# Antibody mutations at a thioesterase interface

The target was a thioesterase from Gammaproteobacteria: MRIKLQIPNTKLLSTEIQVRSTDMNYANHLGNDRILAYAQELRSAWFSLLGFSELDIDGCNIVLADAAIQFQAEAFAGEVLTGVLFLGEQNKYGFDLYYQFTNQSGESVATAKTAVLFRGPSGLCAPPDSFLNKL

The starting antibody Fv, numbered sequentially along each chain, was: VH: QVQLQESGPGLVKPSETLSLTCSVSGGSISDNLWTWIRQPPGKGLEWVGYIIYGGLFSYNPSLKSRITISVAPSKNHFSLELTSMTAADTAVYYCARGSGKLRYRFAYWGQGTLVTVSS VL: DIVMTQSPVSLPVTPGEPASISCNSSQSLLYLKGINLLDWYLQKPGQSPKLMIYLASKRDFGVPDRFSGSGSGTDFTLKISRVEAEDVGVYYCMQLFESPYTFGPGTRVDIK

The two are predicted to dock like this:
Amino acid sequence: MRIKLQIPNTKLLSTEIQVRSTDMNYANHLGNDRILAYAQELRSAWFSLLGFSELDIDGCNIVLADAAIQFQAEAFAGEVLTGVLFLGEQNKYGFDLYYQFTNQSGESVATAKTAVLFRGPSGLCAPPDSFLNKL
Amino acid sequence: QVQLQESGPGLVKPSETLSLTCSVSGGSISDNLWTWIRQPPGKGLEWVGYIIYGGLFSYNPSLKSRITISVAPSKNHFSLELTSMTAADTAVYYCARGSGKLRYRFAYWGQGTLVTVSS
Amino acid sequence: DIVMTQSPVSLPVTPGEPASISCNSSQSLLYLKGINLLDWYLQKPGQSPKLMIYLASKRDFGVPDRFSGSGSGTDFTLKISRVEAEDVGVYYCMQLFESPYTFGPGTRVDIK
């Protein structure tokens, strides 16, 4: 059964991504692992926009519980992607984030999802109120 | 302490390409968001664009087709190229960087370099 | 593009007295719930700009507590409770809500 990702409605951040020559794999197209790296940069940018770091959100840090990726089209060095971050479902210890990467012609290159959890000094914790109050 | 220094030509002819370099000391180029901002003489500030490690960038749409911002990690600097210069591009050019959590805020600035476009 | 405006254009002040600077945006800068993506910069004469206030109301490191920011949506204010000579310069607001990030035209604060 193929992974099916449905992008939620709440858009958090949009930015452009330069596909670099160092992002190419041995087959001379965008490496599959680079989608999660771009996703990490979008996520980090979002926390920074809110005034936080993934390593310190009022005493908690972020960990990933899982990730999923749909690879939909190839991309090559010199191309520019549009990366968009979306807020998914929330739960006791965190929330899902969704990522959409499109090329300059509007084609979807990849869709991704990560499950984000908050961890405090004593293990998993609810997201701090200082963070939730901004959502 | 992080310090930024712009370098490049002070005078550019119309239609030529401006190339500016920002040298970074006291920190790594690959760990933050790097921005160019300009200020025409006697006028306000205009955001030119940024780039970050990992390839995320954004350019001012009014300048987008003329802008290239790039990073040279081995030299610990980043650069601005702006093509097809006109008199309207005469300005002091600043490079800037965010601080830690505040990557989108310009906590550290270079001293600025005046670029004059003159025929 | 989001257009930023500021008032007054010029603000002559007497040392020790309060000052207030207004910034308005052409659309709301309210992001998600309660986050206003509006920053304030000071450019002292002959110097590069310096970040003063971020997220409408938070002071950057080293900024004296006589500076305060407030406002929400489209209307924002920077206040100096007691102006000092070192506060002279041009104050700019800047929105971070959407690219292109745009600055207000500036408010010049000078000693009378």

All structures and binding effects were computed rather than measured, and may be mistaken.

## CDR-H3, CDR-L1 and the tip of CDR-H2

The first design carried heavy K101G/light Y31L. Heavy Lys101 had formed a salt bridge with target Asp56, and light Tyr31 had hydrogen-bonded to target Trp46 and the Leu12 backbone. Against the starting design, the variant was predicted to bind far more weakly and was dropped. It could not be placed reliably on the target, and losing either polar side chain may have been responsible.

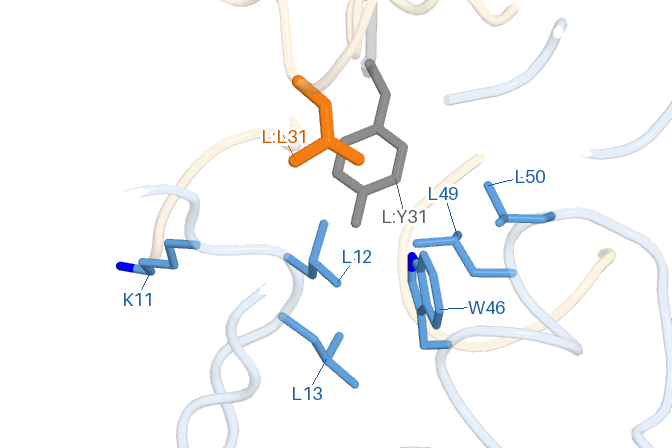
Light Y31L is shown near target Leu12, Trp46 and Leu49, with the old side chain gray, the new one orange and target residues blue. Each close-up shows one of several predicted models, with close polar atoms joined by dashes; the text counts only contacts that most of the models share.

Heavy G98L/K101L replaced the same lysine, along with a glycine that had no steady target contact. The predicted effect on binding was favorable, and this became the working design. Heavy Leu101 packed against target Leu49, while heavy Leu98 made no stable contact. The antibody shifted, losing hydrogen bonds from heavy Tyr50 and Gly55 to target Thr15 and Gln18. Hydrophobic packing may have outweighed the lost polar contacts, although neither mutation was tested alone.

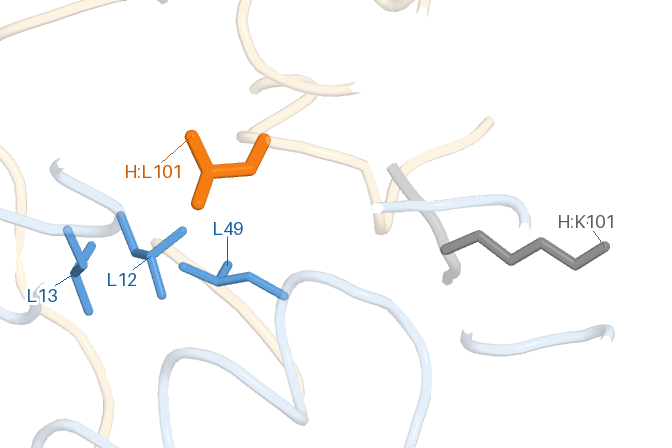
Heavy K101L is shown near target Leu12, Leu13 and Leu49, with the old binder laid onto the new pose.

In heavy G54L/L102F, the glycine had grazed target Arg20 and Glu41, and the leucine had rested on target Leu50 and Lys134. Predicted binding deteriorated sharply, so the working design stood. Heavy Leu54 only brushed the target, and heavy Phe102 kept target Lys134 but lost Leu50, suggesting added bulk without a better fit.

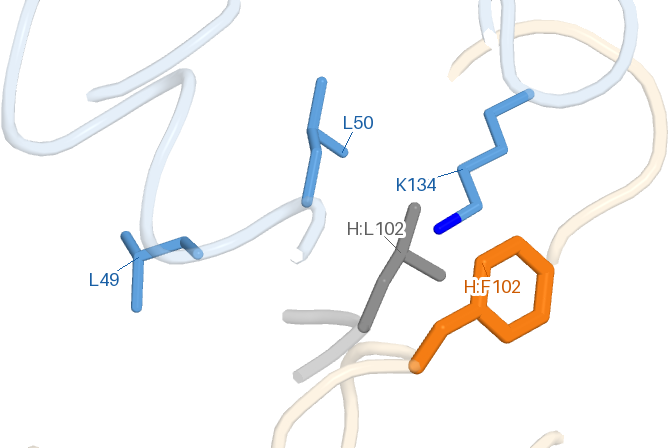
Heavy L102F is shown beside target Leu49, Leu50 and Lys134.

Heavy R103L/light L32R altered an arginine that shared a backbone hydrogen bond with target Leu49 and a leucine lying against target Leu12 and Leu135. With these mutations, the complex was expected to form far less readily, and they were not kept. No dependable arrangement emerged. Placing a charge against the target's leucines was one plausible cost.

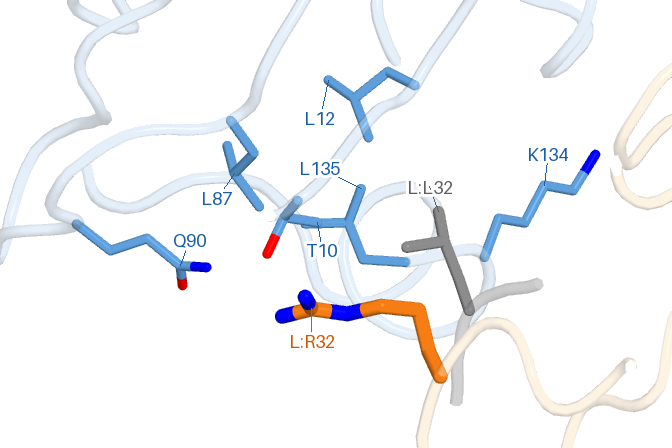
Light L32R is shown near target Leu12, Lys134 and Leu135.

Light Y31I/I35L changed the tyrosine bonded to the target Leu12 backbone and an isoleucine touching target Lys134. In the model, the pair left the antibody far worse at binding and was discarded. The new contacts were uncertain, but isoleucine at light position 31, like leucine earlier, lacked a ring and hydroxyl that may have mattered.

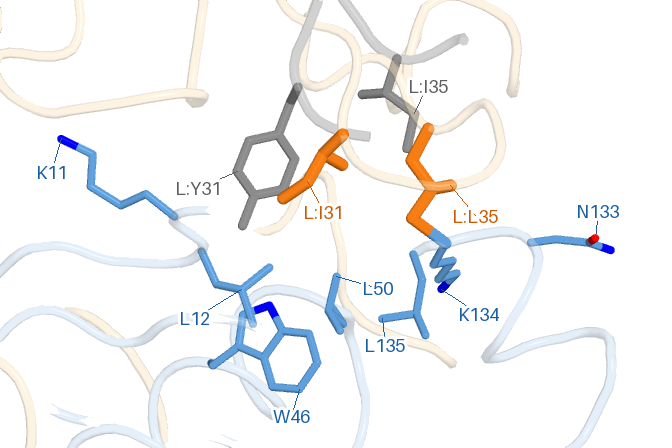
Light Y31I/I35L is shown with target Leu12, Trp46, Leu50 and Lys134.

## CDR-H2 along the target strand

Heavy F57W/S58Q changed neighbors beside a target strand. The phenylalanine had paired its backbone with target Glu16 and packed against Glu16, Ile17 and Val80, while the serine had only skimmed the strand. Relative to the working design, which was retained, the variant was predicted to bind far more weakly. Its placement was unresolved, possibly because the larger side chains crowded the backbone pairing.

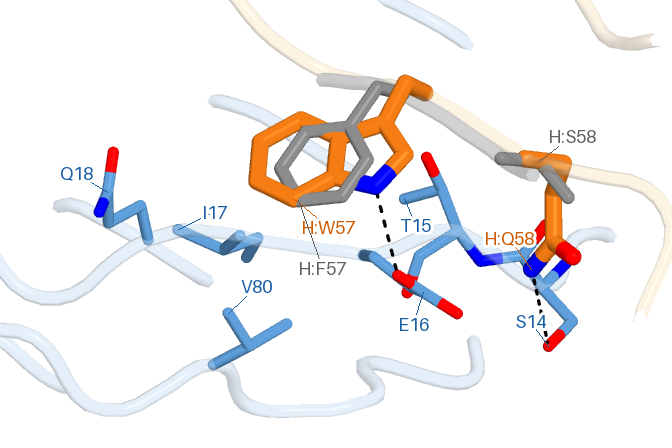
Heavy F57W/S58Q is shown beside target Thr15, Glu16, Ile17 and Val80.

Heavy L56H/R103G removed a leucine nestled among target Thr15, Ile17, Glu41 and Leu42, and the arginine touching target Leu49 and Gly51. The computed effect was strongly unfavorable, and the pair was dropped. No reliable complex was obtained. Polar histidine may have suited the partly hydrophobic site poorly, or glycine may have loosened CDR-H3.

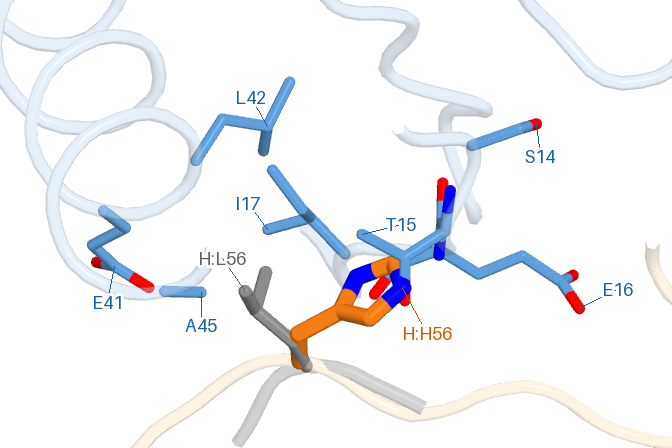
Heavy L56H is laid onto the earlier pose, near target Thr15, Ile17, Glu41 and Leu42.

Heavy F57P/L102A replaced the strand-pairing phenylalanine and the leucine on target Leu50 and Lys134. Modelled binding deteriorated greatly, leaving the working design unchanged. The binding geometry was uncertain, but proline cannot donate a backbone hydrogen bond and alanine offers little packing surface, so either could have contributed.

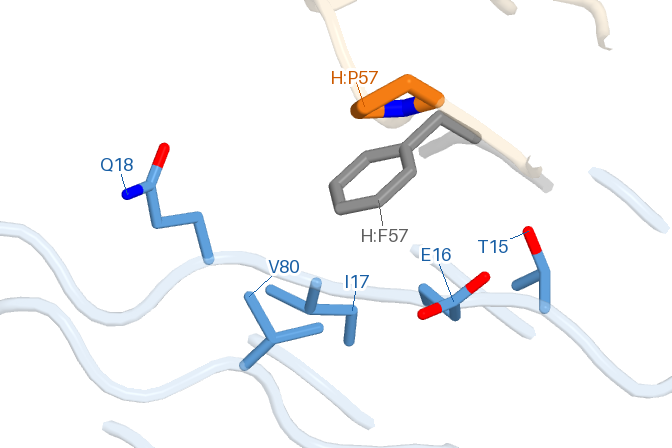
Heavy F57P is laid onto the earlier pose, beside target Glu16, Ile17 and Val80.

Heavy L56I/Y59I changed the leucine spanning target Ile17 and Leu42 and a tyrosine with a backbone hydrogen bond to target Glu16. After these mutations, the complex was predicted to form much less readily, and neither was adopted. Heavy Ile56 kept target Thr15 and Glu41 but lost Ile17 and Leu42, and heavy Ile59 merely grazed target Glu16. These losses probably outweighed a restored hydrogen bond from heavy Tyr50 to target Thr15.

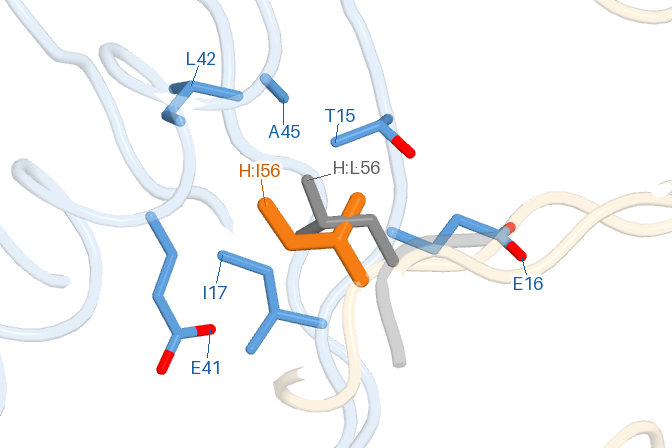
Heavy L56I is shown among target Thr15, Ile17, Glu41 and Leu42.

Heavy G54D/F57L altered the glycine near target Arg20 and Glu41 and the ring on target Ile17 and Val80. In the model, the antibody appeared far worse at binding, and the design was set aside. It had no well-defined position on the target. Repulsion between aspartate and target Glu41, or reduced packing by leucine, could explain this.

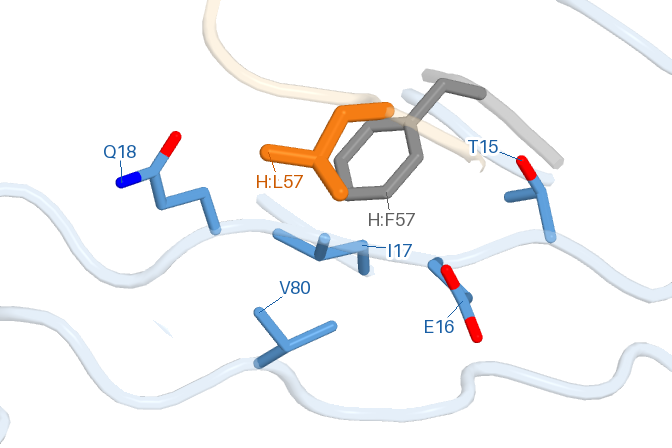
Heavy F57L is shown with target Glu16, Ile17 and Val80.

Heavy S58T/Y59T replaced the serine lightly touching target Thr15 and Glu16 and the tyrosine bonded to target Glu16. Compared with the working design, the variant was predicted to bind far more weakly and was not kept. Heavy Thr59 preserved the backbone hydrogen bond and heavy Thr58 remained peripheral, so the contacts did not explain the result.

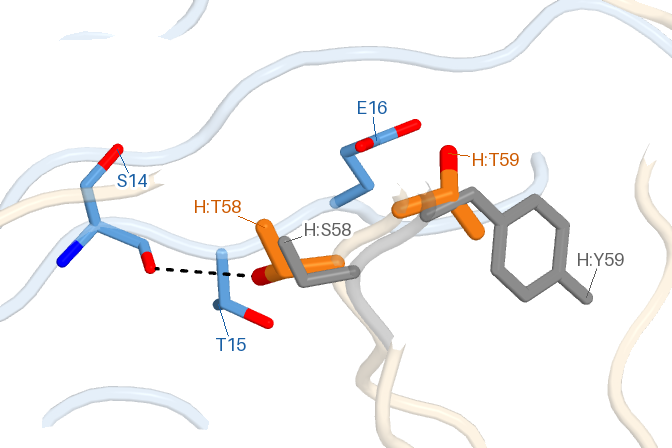
Heavy S58T/Y59T is shown alongside target Ser14, Thr15 and Glu16.

In heavy I52V/G55F, the original residues had only brushed target Ala45 and Glu16, respectively. The predicted effect was strongly unfavorable, and the working design stood. Heavy Phe55 packed against target Ile17, Arg20 and Glu41 and paired its backbone with target Gln18. However, heavy Val52 made no steady contact and heavy Leu56 lost target Leu42, so the new ring may have disturbed existing packing.

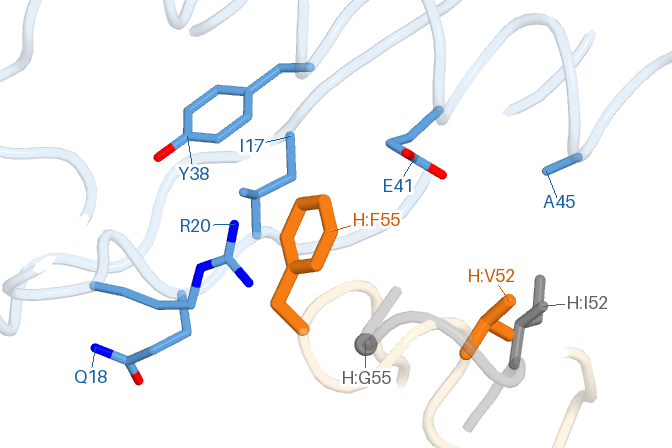
Heavy I52V/G55F is shown near target Ile17, Gln18, Arg20, Glu41 and Ala45.

Heavy F57Q/light K33I replaced the ring on target Ile17 and Val80 and a lysine resting on target Leu135. Computed binding deteriorated steeply, and the pair was discarded. No trustworthy placement was found. As with tryptophan, proline and leucine at heavy position 57, the result suggested a preference for phenylalanine, although a second mutation was always present.

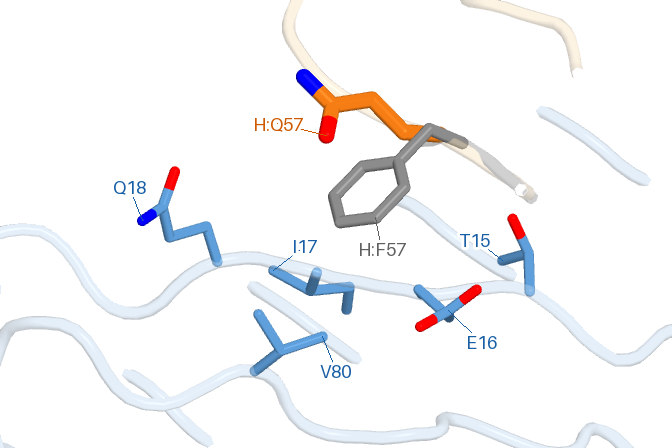
Heavy F57Q is laid onto the earlier pose, next to target Glu16, Ile17 and Val80.

## The target helix and adjoining loop

Heavy G54R/Y104R changed the glycine near target Arg20 and Glu41 and a tyrosine that had no steady contact in the working design. With these mutations, the complex was predicted to form more readily, and this became the working design. Heavy Arg54 hydrogen-bonded to target Ser44, while heavy Arg104 lay against target Gly51 and Phe52 and formed a salt bridge with target Asp58. Backbone hydrogen bonds also appeared between heavy Asp31 and target Ser48, and between heavy Leu101 and target Leu49. The long, positively charged side chains probably helped by reaching polar partners, though their contributions were not separated.

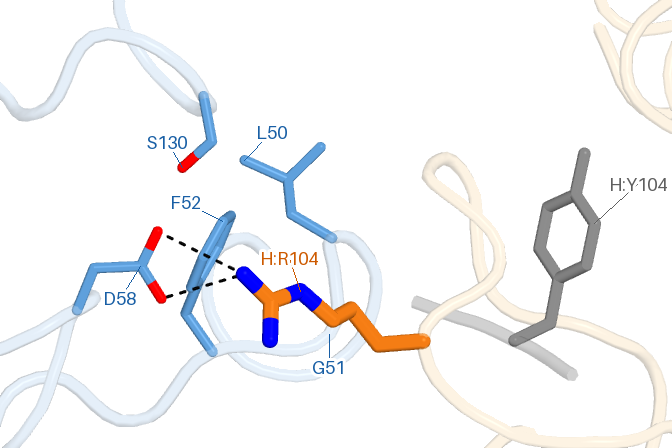
Heavy Y104R is shown near target Gly51, Phe52 and Asp58, with the old binder laid onto the new pose.

Heavy I52Y/light S99Q altered an isoleucine grazing target Ala45 and Leu49 and a serine without stable target contact. In the model, the pair left the antibody worse at binding and was not kept. Heavy Tyr52 packed against target Ala45 and light Gln99 bonded to the target Ser14 backbone. Heavy Asp31, however, lost its hold on target Ser48, which may have outweighed the gains.

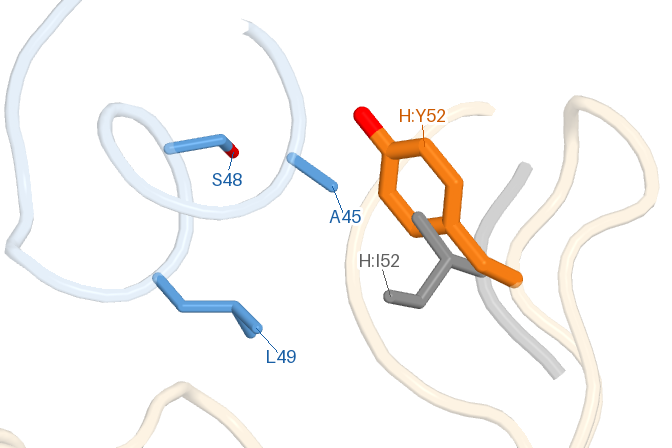
Heavy I52Y is shown beside target Ala45, Ser48 and Leu49.

## The whole interface

The best design carried heavy G54R/G98L/K101L/Y104R and was predicted to bind far better than the start, with moderate confidence in its interface.

Its sequence was: VH: QVQLQESGPGLVKPSETLSLTCSVSGGSISDNLWTWIRQPPGKGLEWVGYIIYRGLFSYNPSLKSRITISVAPSKNHFSLELTSMTAADTAVYYCARLSGLLRRRFAYWGQGTLVTVSS VL: DIVMTQSPVSLPVTPGEPASISCNSSQSLLYLKGINLLDWYLQKPGQSPKLMIYLASKRDFGVPDRFSGSGSGTDFTLKISRVEAEDVGVYYCMQLFESPYTFGPGTRVDIK

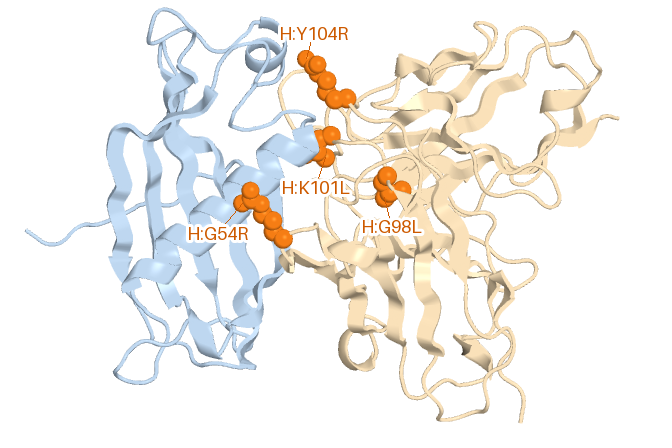
The final complex is shown with the target pale blue, the binder pale orange and side chains that differ from the start as orange spheres.

Along the target strand, the predictions favored heavy Leu56 and Phe57, which provided hydrophobic packing on target Ile17 and, through Phe57, backbone pairing with target Glu16. Over target Leu49 and Leu50, they favored leucines at heavy positions 101 and 102. Light Tyr31 supplied a hydrogen-bonding aromatic side chain for target Leu12 and Trp46, while nonpolar light Leu32 and Ile35 covered the patch at target Lys134 and Leu135. Arginines at heavy positions 54 and 104 were favored together, reaching target Ser44 and Asp58.

The predictions argued against replacing heavy Leu56, Phe57, Leu102 or Arg103 or light Tyr31, and against adding bulk merely to gain contacts. Because every design paired two mutations, these preferences at individual positions remained inferences.